# Substitutions in a nanobody against a Eubacteriales histidine kinase

The target is a histidine kinase from Eubacteriales, possibly a single domain of it: MRDDAKEFEFALEQKNQELMEKQDYEIKLATLNERNRIAREIHDSVGHVMSSSILQVGALIATLQDKNAEESLINLKNTLTEGMNSIRNSVHDLHDDSMDLDSQLYALVREFSFCKLSYEYDAQSSPNIKMSYSVIAVVKEALSNIIKHSDATAASIVFRELPGFYQLIISDNGSPKKFDLEKGMGLSSIKARIEGLKGHVHLSSEKGFKIFISMPKEAENKLKQGDH

The starting nanobody, numbered sequentially rather than by an antibody scheme: EVQLVESGGGVVQPGGSLRLSCAASGFTFEDYAMSWVRQAPGKGPEWVSAIPAFIDHGYYADSVKGRFTISRDNSKNTLYLQMNSLRPEDTALYYCAKDNEGDGKKGFTISSQGTLVTVSS

Modelled complex:
């Protein structure tokens, strides 16, 4: 039997963890939004200057009677056009709403020092940003659960792409018997996040603890392709 | 040796149904994702459906969603594809495939034979 002070303290710890996870997500979203704002600012300011300069050189070429000067202006126009294309490519990279999930998961792996952790990432396509953040949140929660298992000596994370779905498998070799009481909220959060992606979760505790996850690649559209 | 043997193909009329089976041996069947792939005459291979290891949920290509159902019976080492509301464009040679991830090989092991499904009047 737990007294009321301990139940209240546990509830506060759970709420604080939820608030920290929400704050982490909001910071990452704000970073992506700032990258997009910067991309628009570059396009609006530098892109307009470059486009205006290309037009002015074009107008000079059209009205100039000197063939030597014309050749130099054509070369300048080409140089400006190449510069504009380089800026467009750099802005496109900033404007890309996909994230490098591999790098983000690897950063979590590098920070994890509780036990040996193997990491495998095998996907050719990038998950969309909603799925990517959900996967990161799931991996963070699962790794936190492993730390709470003091006897785990090895763990693994596998993310891979199959036709039609992504698969995420997180496992450890620790004892699972104390999982249900402390991990129920965290496992519930994992299930809820994956179900929000129209994915599925299977939990196994027979030889350590394993979380098997599948998620469809396509965002589901309730209206199908409109044929009916 | 991994072996995958399909059966259940045949000739049916449009709107008909067929159930394909794939008998698997030479590996621990329940540990691997399994897929159906088809190849229509004059076309390249097309992924049709897949079912993950340990998860009782199938994934489908858009062209077959709502008409086809993938399932597996781990006690019989058998993969199934229930095909309903068949259309002429479903005519193809159907193969089952084993995911090789975790075996030191990449990609899928696909049977060499397949089972022919012909949908015509």
């Amino acid at each position: 039997m737990r007294d009321d002070a301990k139940e209240f303290e546990f509830a506060l710890e759970q709420k604080n963890q939820e608030l920290m996870e929400k704050q982490d997500y909001e910071i990452k979203l704000a970073t992506l939004n700032e990258r997009n704002r910067i991309a628009r600012e570059i396009h609006d300011s530098v892109g307009h200057v470059m486009s205006s300069s290309i037009l002015q050189v074009g107008a000079l070429i059209a009205t100039l009677q000197d063939k030597n000067a014309e050749e130099s202006l054509i070369n300048l126009k080409n140089t400006l056009t190449e510069g504009m294309n380089s800026i467009r490519n750099s802005v496109h990279d900033l404007h890309d709403d996909s994230m490098d999930l591999d790098s983000q998961l690897y950063a979590l792996v590098r920070e994890f020092s509780f036990c040996k952790l193997s990491y495998e990432y095998d996907a050719q396509s990038s998950p969309n940003i909603k799925m990517s953040y959900s996967v990161i949140a799931v991996v963070k929660e699962a790794l936190s659960n492993i730390i709470k298992h003091s006897d785990a000596t090895a763990a693994s994370i596998v993310f891979r792409e199959l036709p039609g779905f992504y698969q995420l498998i997180i496992s450890d070799n620790g004892s699972p018997k104390k999982f249900d009481l402390e991990k129920g909220m965290g496992l519930s959060s994992i299930k809820a996040r994956i179900e929000g992606l129209k994915g599925h979760v299977h939990l196994s505790s027979e030889k350590g603890f394993k979380i098997f996850i599948s998620m469809p690649k396509e965002a589901e559209n309730k209206l199908k392709q409109g044929d009916h | 040796e991994v072996q995958l043997v399909e059966s259940g193909g045949g000739v049916v009329q449009p709107g008909g149904s067929l159930r394909l089976s794939c008998a698997a041996s030479g590996f621990t069947f329940e540990d691997y994702a399994m897929s159906w792939v088809r190849q229509a005459p004059g076309k390249g291979p097309e992924w049709v459906s897949a079912i993950p290891a340990f998860i009782d949920h199938g994934y489908y290509a858009d062209s077959v969603k709502g008409r086809f159902t993938i399932s597996r019976d781990n006690s019989k080492n058998t993969l199934y594809l229930q095909m309903n509301s068949l259309r002429p464009e479903d005519t193809a040679l159907y193969y089952c495939a084993k995911d090789n991830e975790g075996d030191g090989k990449k990609g899928f092991t696909i049977s060499s034979q397949g089972t022919l499904v012909t949908v015509s009047s």

All structures and binding outcomes here are computed predictions, not measurements.

## F54I

Predicted affinity declines from the starting design with F54I. The binder's F54 rests against the target's H202 and F212, both in strands. Isoleucine reaches the same residues, although the binder shifts position, so the contacts alone do not explain the decline. The starting sequence remains the working design.

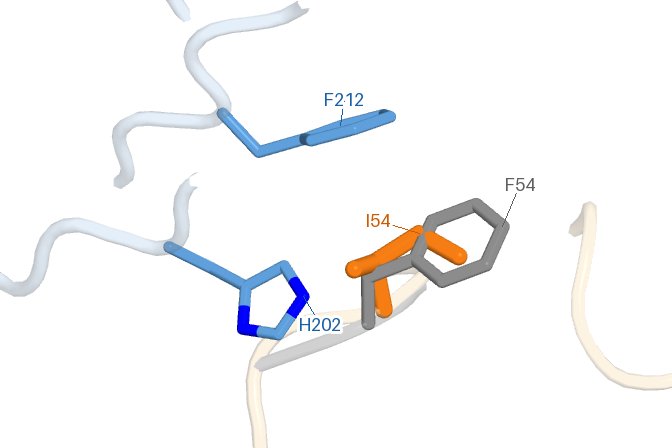
F54I beside target H202 and F212, with the old side chain in gray, the new one in orange and target residues in blue. Throughout, dashed lines are the polar contacts of just the one model drawn; some don't hold up in repeat predictions, and the text doesn't count them.

## F54L

The F54L substitution is predicted to compromise affinity. Leucine keeps the contacts with target H202 and F212 and adds a backbone hydrogen bond to H202. An extra hydrogen bond is therefore no guarantee of a better prediction, and F54 stays.

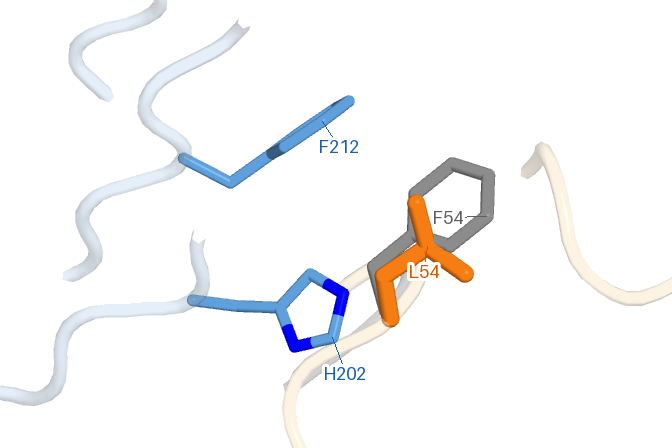
F54L with target H202 and F212.

## P52G

P52G greatly weakens modelled binding. The binder's proline lies against target F165 and S214, whereas the glycine variant cannot be placed reliably on the target. Proline offers a nonpolar ring and restricts the backbone, and losing either property could matter. The working design keeps P52.

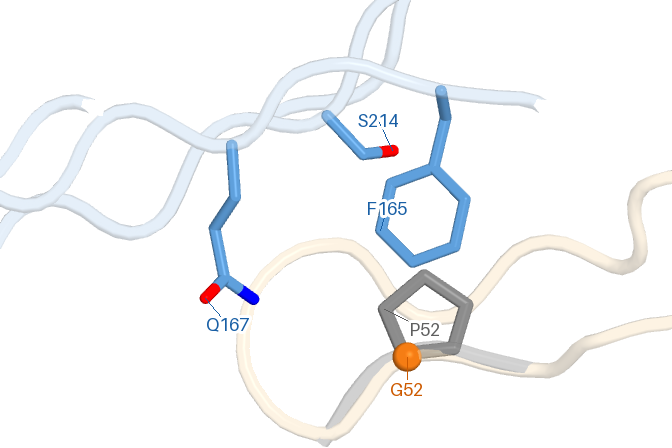
P52G laid onto the earlier design's pose, with target F165, Q167 and S214.

## P52V

P52V in the binder is expected to lower affinity sharply. Valine has nonpolar carbons that might replace proline's against target F165 and S214, yet again no dependable pose emerges. Taken with glycine, this suggests that proline's particular shape or backbone constraint is what counts. P52 is retained.

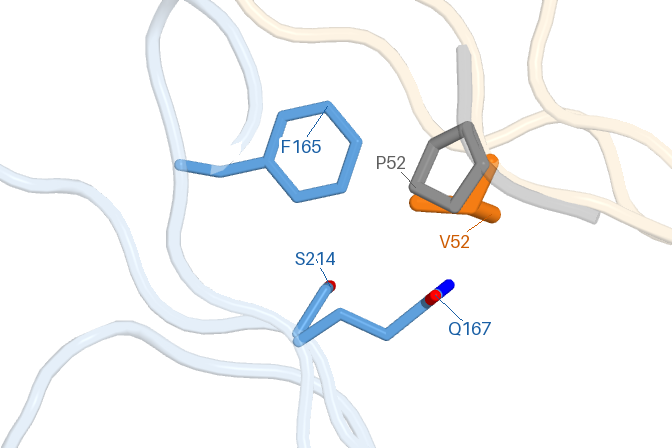
P52V laid onto the earlier design's pose, with target F165, Q167 and S214.

## I55Y

The I55Y variant's predicted interaction is far weaker than the working design's. The binder's I55 nestles against target H200, F212, I213 and S214, but with tyrosine the binder's placement becomes uncertain. The long, rigid ring may not fit where a compact branched chain does. Isoleucine stays.

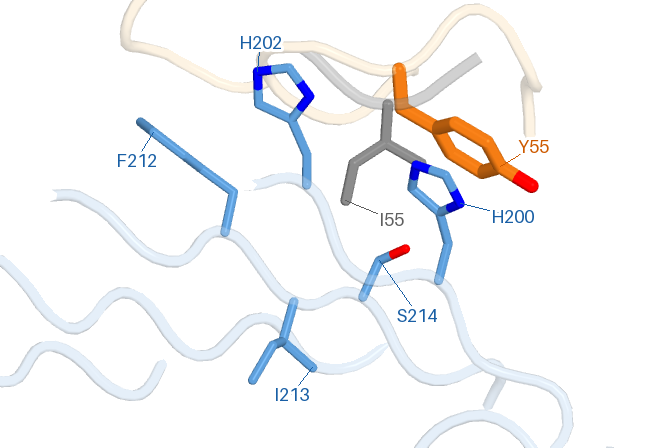
I55Y with target H200, H202, F212, I213 and S214.

## F54Y

According to the model, F54Y likely enhances binding. Tyrosine meets target H202 and F212, as phenylalanine does, and the pose shifts. Its hydroxyl makes no identified hydrogen bond, so the contacts leave the gain unexplained. F54Y enters the working design.

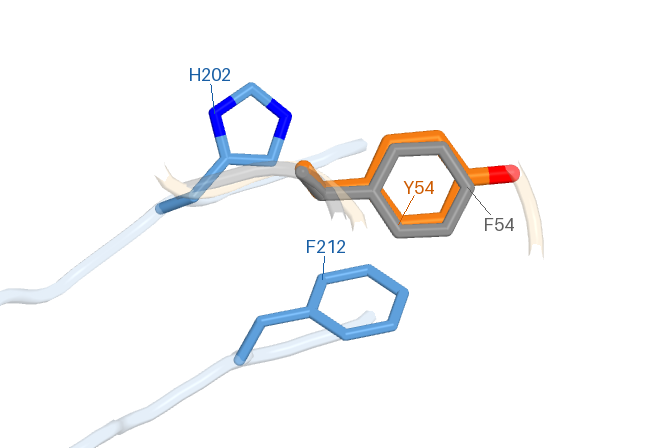
F54Y with target H202 and F212.

## Y59M

With Y59M, computed affinity falls far below that of the working design. The binder's Y59 lies against target F165, S214 and P216 and hydrogen-bonds to S214. The methionine variant has no trustworthy pose. A flexible thioether probably cannot replace a side chain that supplies both a flat aromatic face and a hydroxyl, so Y59 is kept.

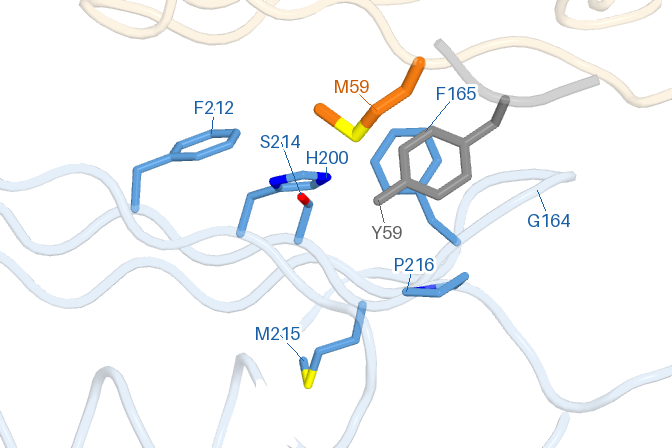
Y59M amid target residues including F165, S214 and P216.

## E101Y

The E101Y substitution boosts predicted affinity. The binder's glutamate only grazes target R160, and in the starting complex it sits near the like charges of target E120 and D122. Tyrosine instead settles against V158, R160 and I169 on the target's strands. The pose shifts, and binder D99 loses its contact with target L162.

The gain plausibly comes from covering nonpolar surface, from removing a negative charge near an acidic patch, or from both. E101Y is carried forward alongside F54Y.

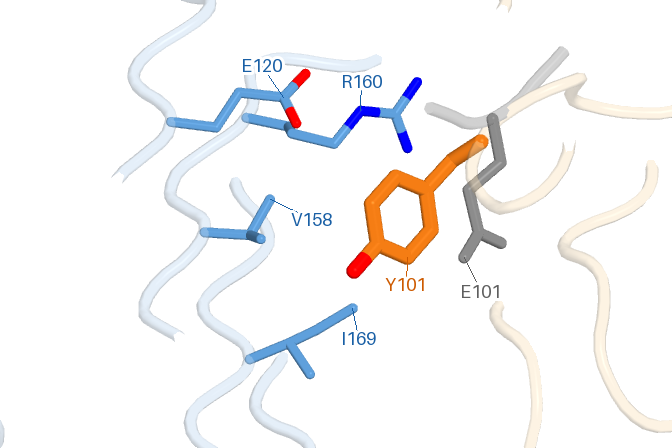
E101Y with target E120, V158, R160 and I169.

## G102D

G102D weakens binding in the model. Neither glycine nor aspartate makes a consistent target contact here, but the binder moves and its Y101 loses touch with target V158. The cost may therefore be indirect, with a change in the loop disturbing a useful neighbour. G102 stays.

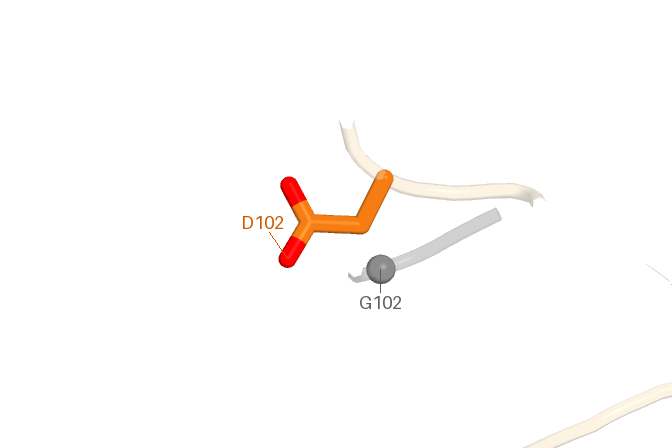
G102D, with no target residue near enough to draw.

## Y101L

Y101L is expected to lower affinity for the target. Leucine still reaches target V158 and R160 but misses I169, and in the shifted pose binder Y59 loses a contact with target G164. Leucine is uncharged too, so tyrosine seems to offer more than the removal of a charge, perhaps through its longer reach and broad ring. The working design keeps Y101.

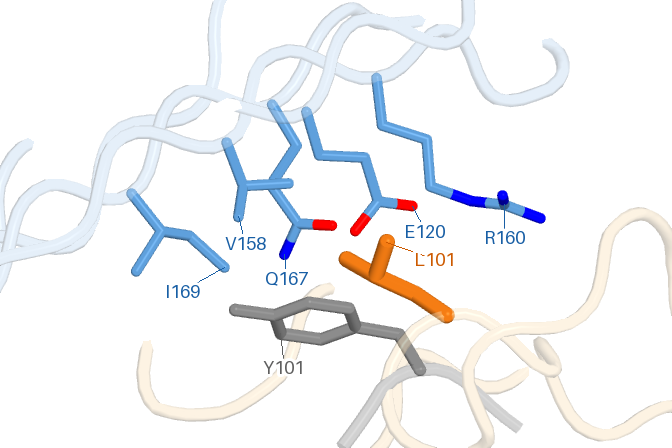
Y101L with target E120, V158, R160, Q167 and I169.

## Y54G

The modelled interaction of the Y54G variant gains strength over the working design. Glycine only brushes target H202 and F212, where tyrosine rests its ring, but the binder resettles. Its D31 gains a salt bridge with target K210, while its A50 and P52 gain contacts with target F165 and S214, respectively. In exchange, binder I55 leaves target I213 and S214, and binder Y59 leaves target G164.

An aromatic ring is evidently not required at position 54. Isoleucine and leucine fare worse than phenylalanine, tyrosine better, and glycine better still, an order that does not follow size. This position may act mainly through how the surrounding loop sits. G54 replaces Y54 in the working design.

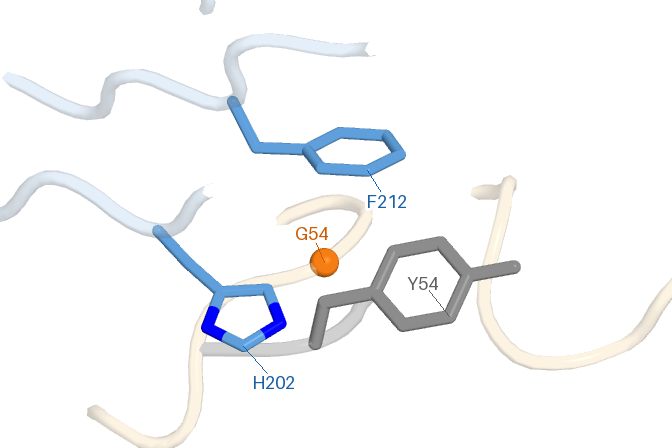
Y54G with target H202 and F212.

## I55T

The model indicates that I55T likely diminishes binding by a large margin. The binder's I55 now contacts target H200, V201, H202 and F212, whereas threonine merely skims H200 and S214. Binder G54 gains a backbone hydrogen bond to target H202 and binder D99 gains packing against target R160, but binder A53 loses its backbone hydrogen bond to target Q167.

Threonine is branched like isoleucine but smaller and more polar. Together with the earlier tyrosine variant, this suggests a need for a medium-sized hydrophobic side chain. I55 is retained.

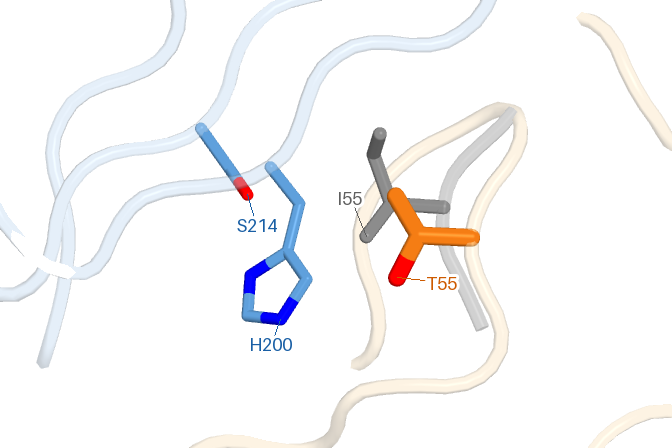
I55T with target H200 and S214, the old binder laid onto the new pose.

## G102D

With G102D, now made alongside G54, predicted affinity stays about level with the working design. In this background, the binder's G102 makes a backbone hydrogen bond to target E120, while aspartate finds no lasting partner. As the pose shifts, binder Y32 and A33 pick up contacts with target R160 and L162, respectively, and binder Y101 and F108 lose theirs with those residues.

These exchanges may roughly cancel. The same substitution can thus have different outcomes in backgrounds that differ by a single residue. G102 remains.

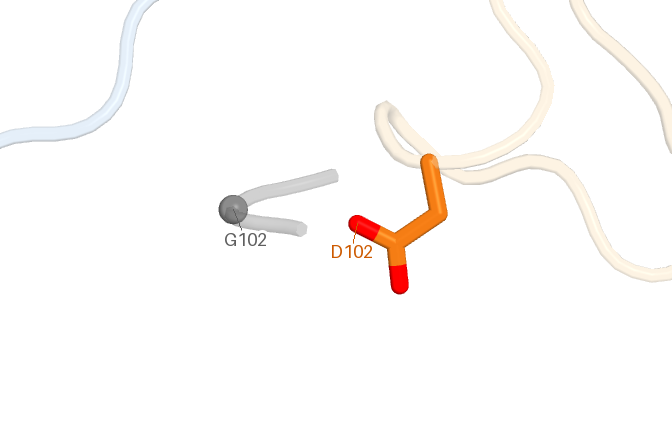
G102D with the old binder laid onto the new pose and no target residue near enough to draw.

## N100I

The N100I substitution is predicted to leave affinity essentially intact. The binder's asparagine scarcely reaches target R160, while isoleucine leans on P163 in a target loop. The pose shifts, bringing binder Y32 against target R160 and binder A33 against target L162. However, binder D99 loses its salt bridge with R160, and both it and binder F108 lose contact with L162. The new packing appears only to offset these losses, and N100 stays.

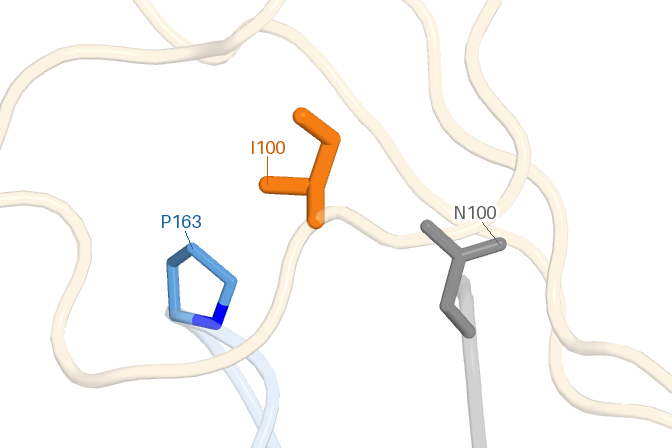
N100I with target P163, the old binder laid onto the new pose.

## F108Y

F108Y leaves computed binding about unchanged. The binder's phenylalanine sits against target L162, whereas tyrosine makes only glancing contact with R160, L162 and P163. Loosening this contact seems to cost little, but the hydroxyl brings no evident benefit. F108 is kept.

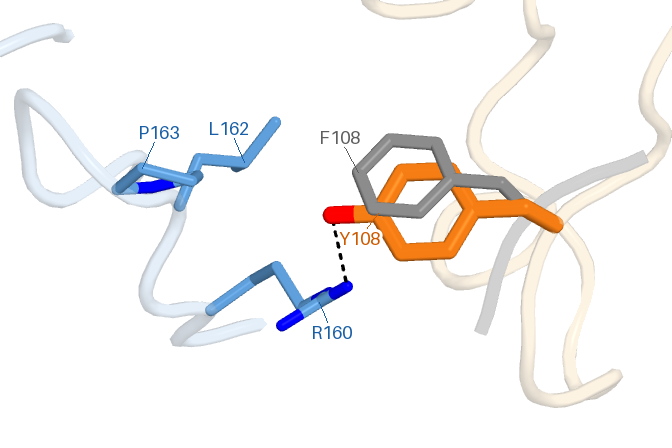
F108Y with target R160, L162 and P163.

## The resulting design

The best design overall is F54G/E101Y, with position 54 reached by way of tyrosine. It is predicted to bind far better than the starting nanobody, and its interface is modelled with confidence.

Its sequence is: EVQLVESGGGVVQPGGSLRLSCAASGFTFEDYAMSWVRQAPGKGPEWVSAIPAGIDHGYYADSVKGRFTISRDNSKNTLYLQMNSLRPEDTALYYCAKDNYGDGKKGFTISSQGTLVTVSS

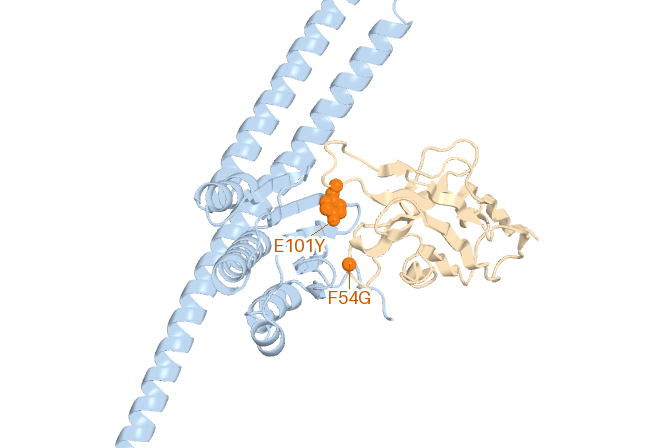
The whole final complex, with the target in pale blue, the binder in pale orange and the F54G/E101Y positions as orange spheres.

## What this target wants from a binder

The predictions favor a binder that covers the target's strands with closely fitted side chains. Binder positions 52, 55 and 59 appear to carry the interface: a proline against target F165 and S214, an isoleucine against H200, V201, H202 and F212, and a tyrosine that lies on F165 and P216 while hydrogen-bonding to S214. Every replacement tried at these positions brings a large predicted loss.

At binder position 101, tyrosine is favored over glutamate or leucine, spanning target V158, R160 and I169. At position 54, glycine does best among the residues tried. Around these contacts, the final model pairs the binder's acidic D31 and D99 with target K210 and R160, respectively, although no variant tests those aspartates directly.

The predictions argue against isoleucine or leucine at binder position 54, a bulky aromatic or small polar residue at 55, and giving up P52 or Y59. Aspartate at 102 is neutral or harmful depending on the background, while N100I and F108Y offer no predicted advantage.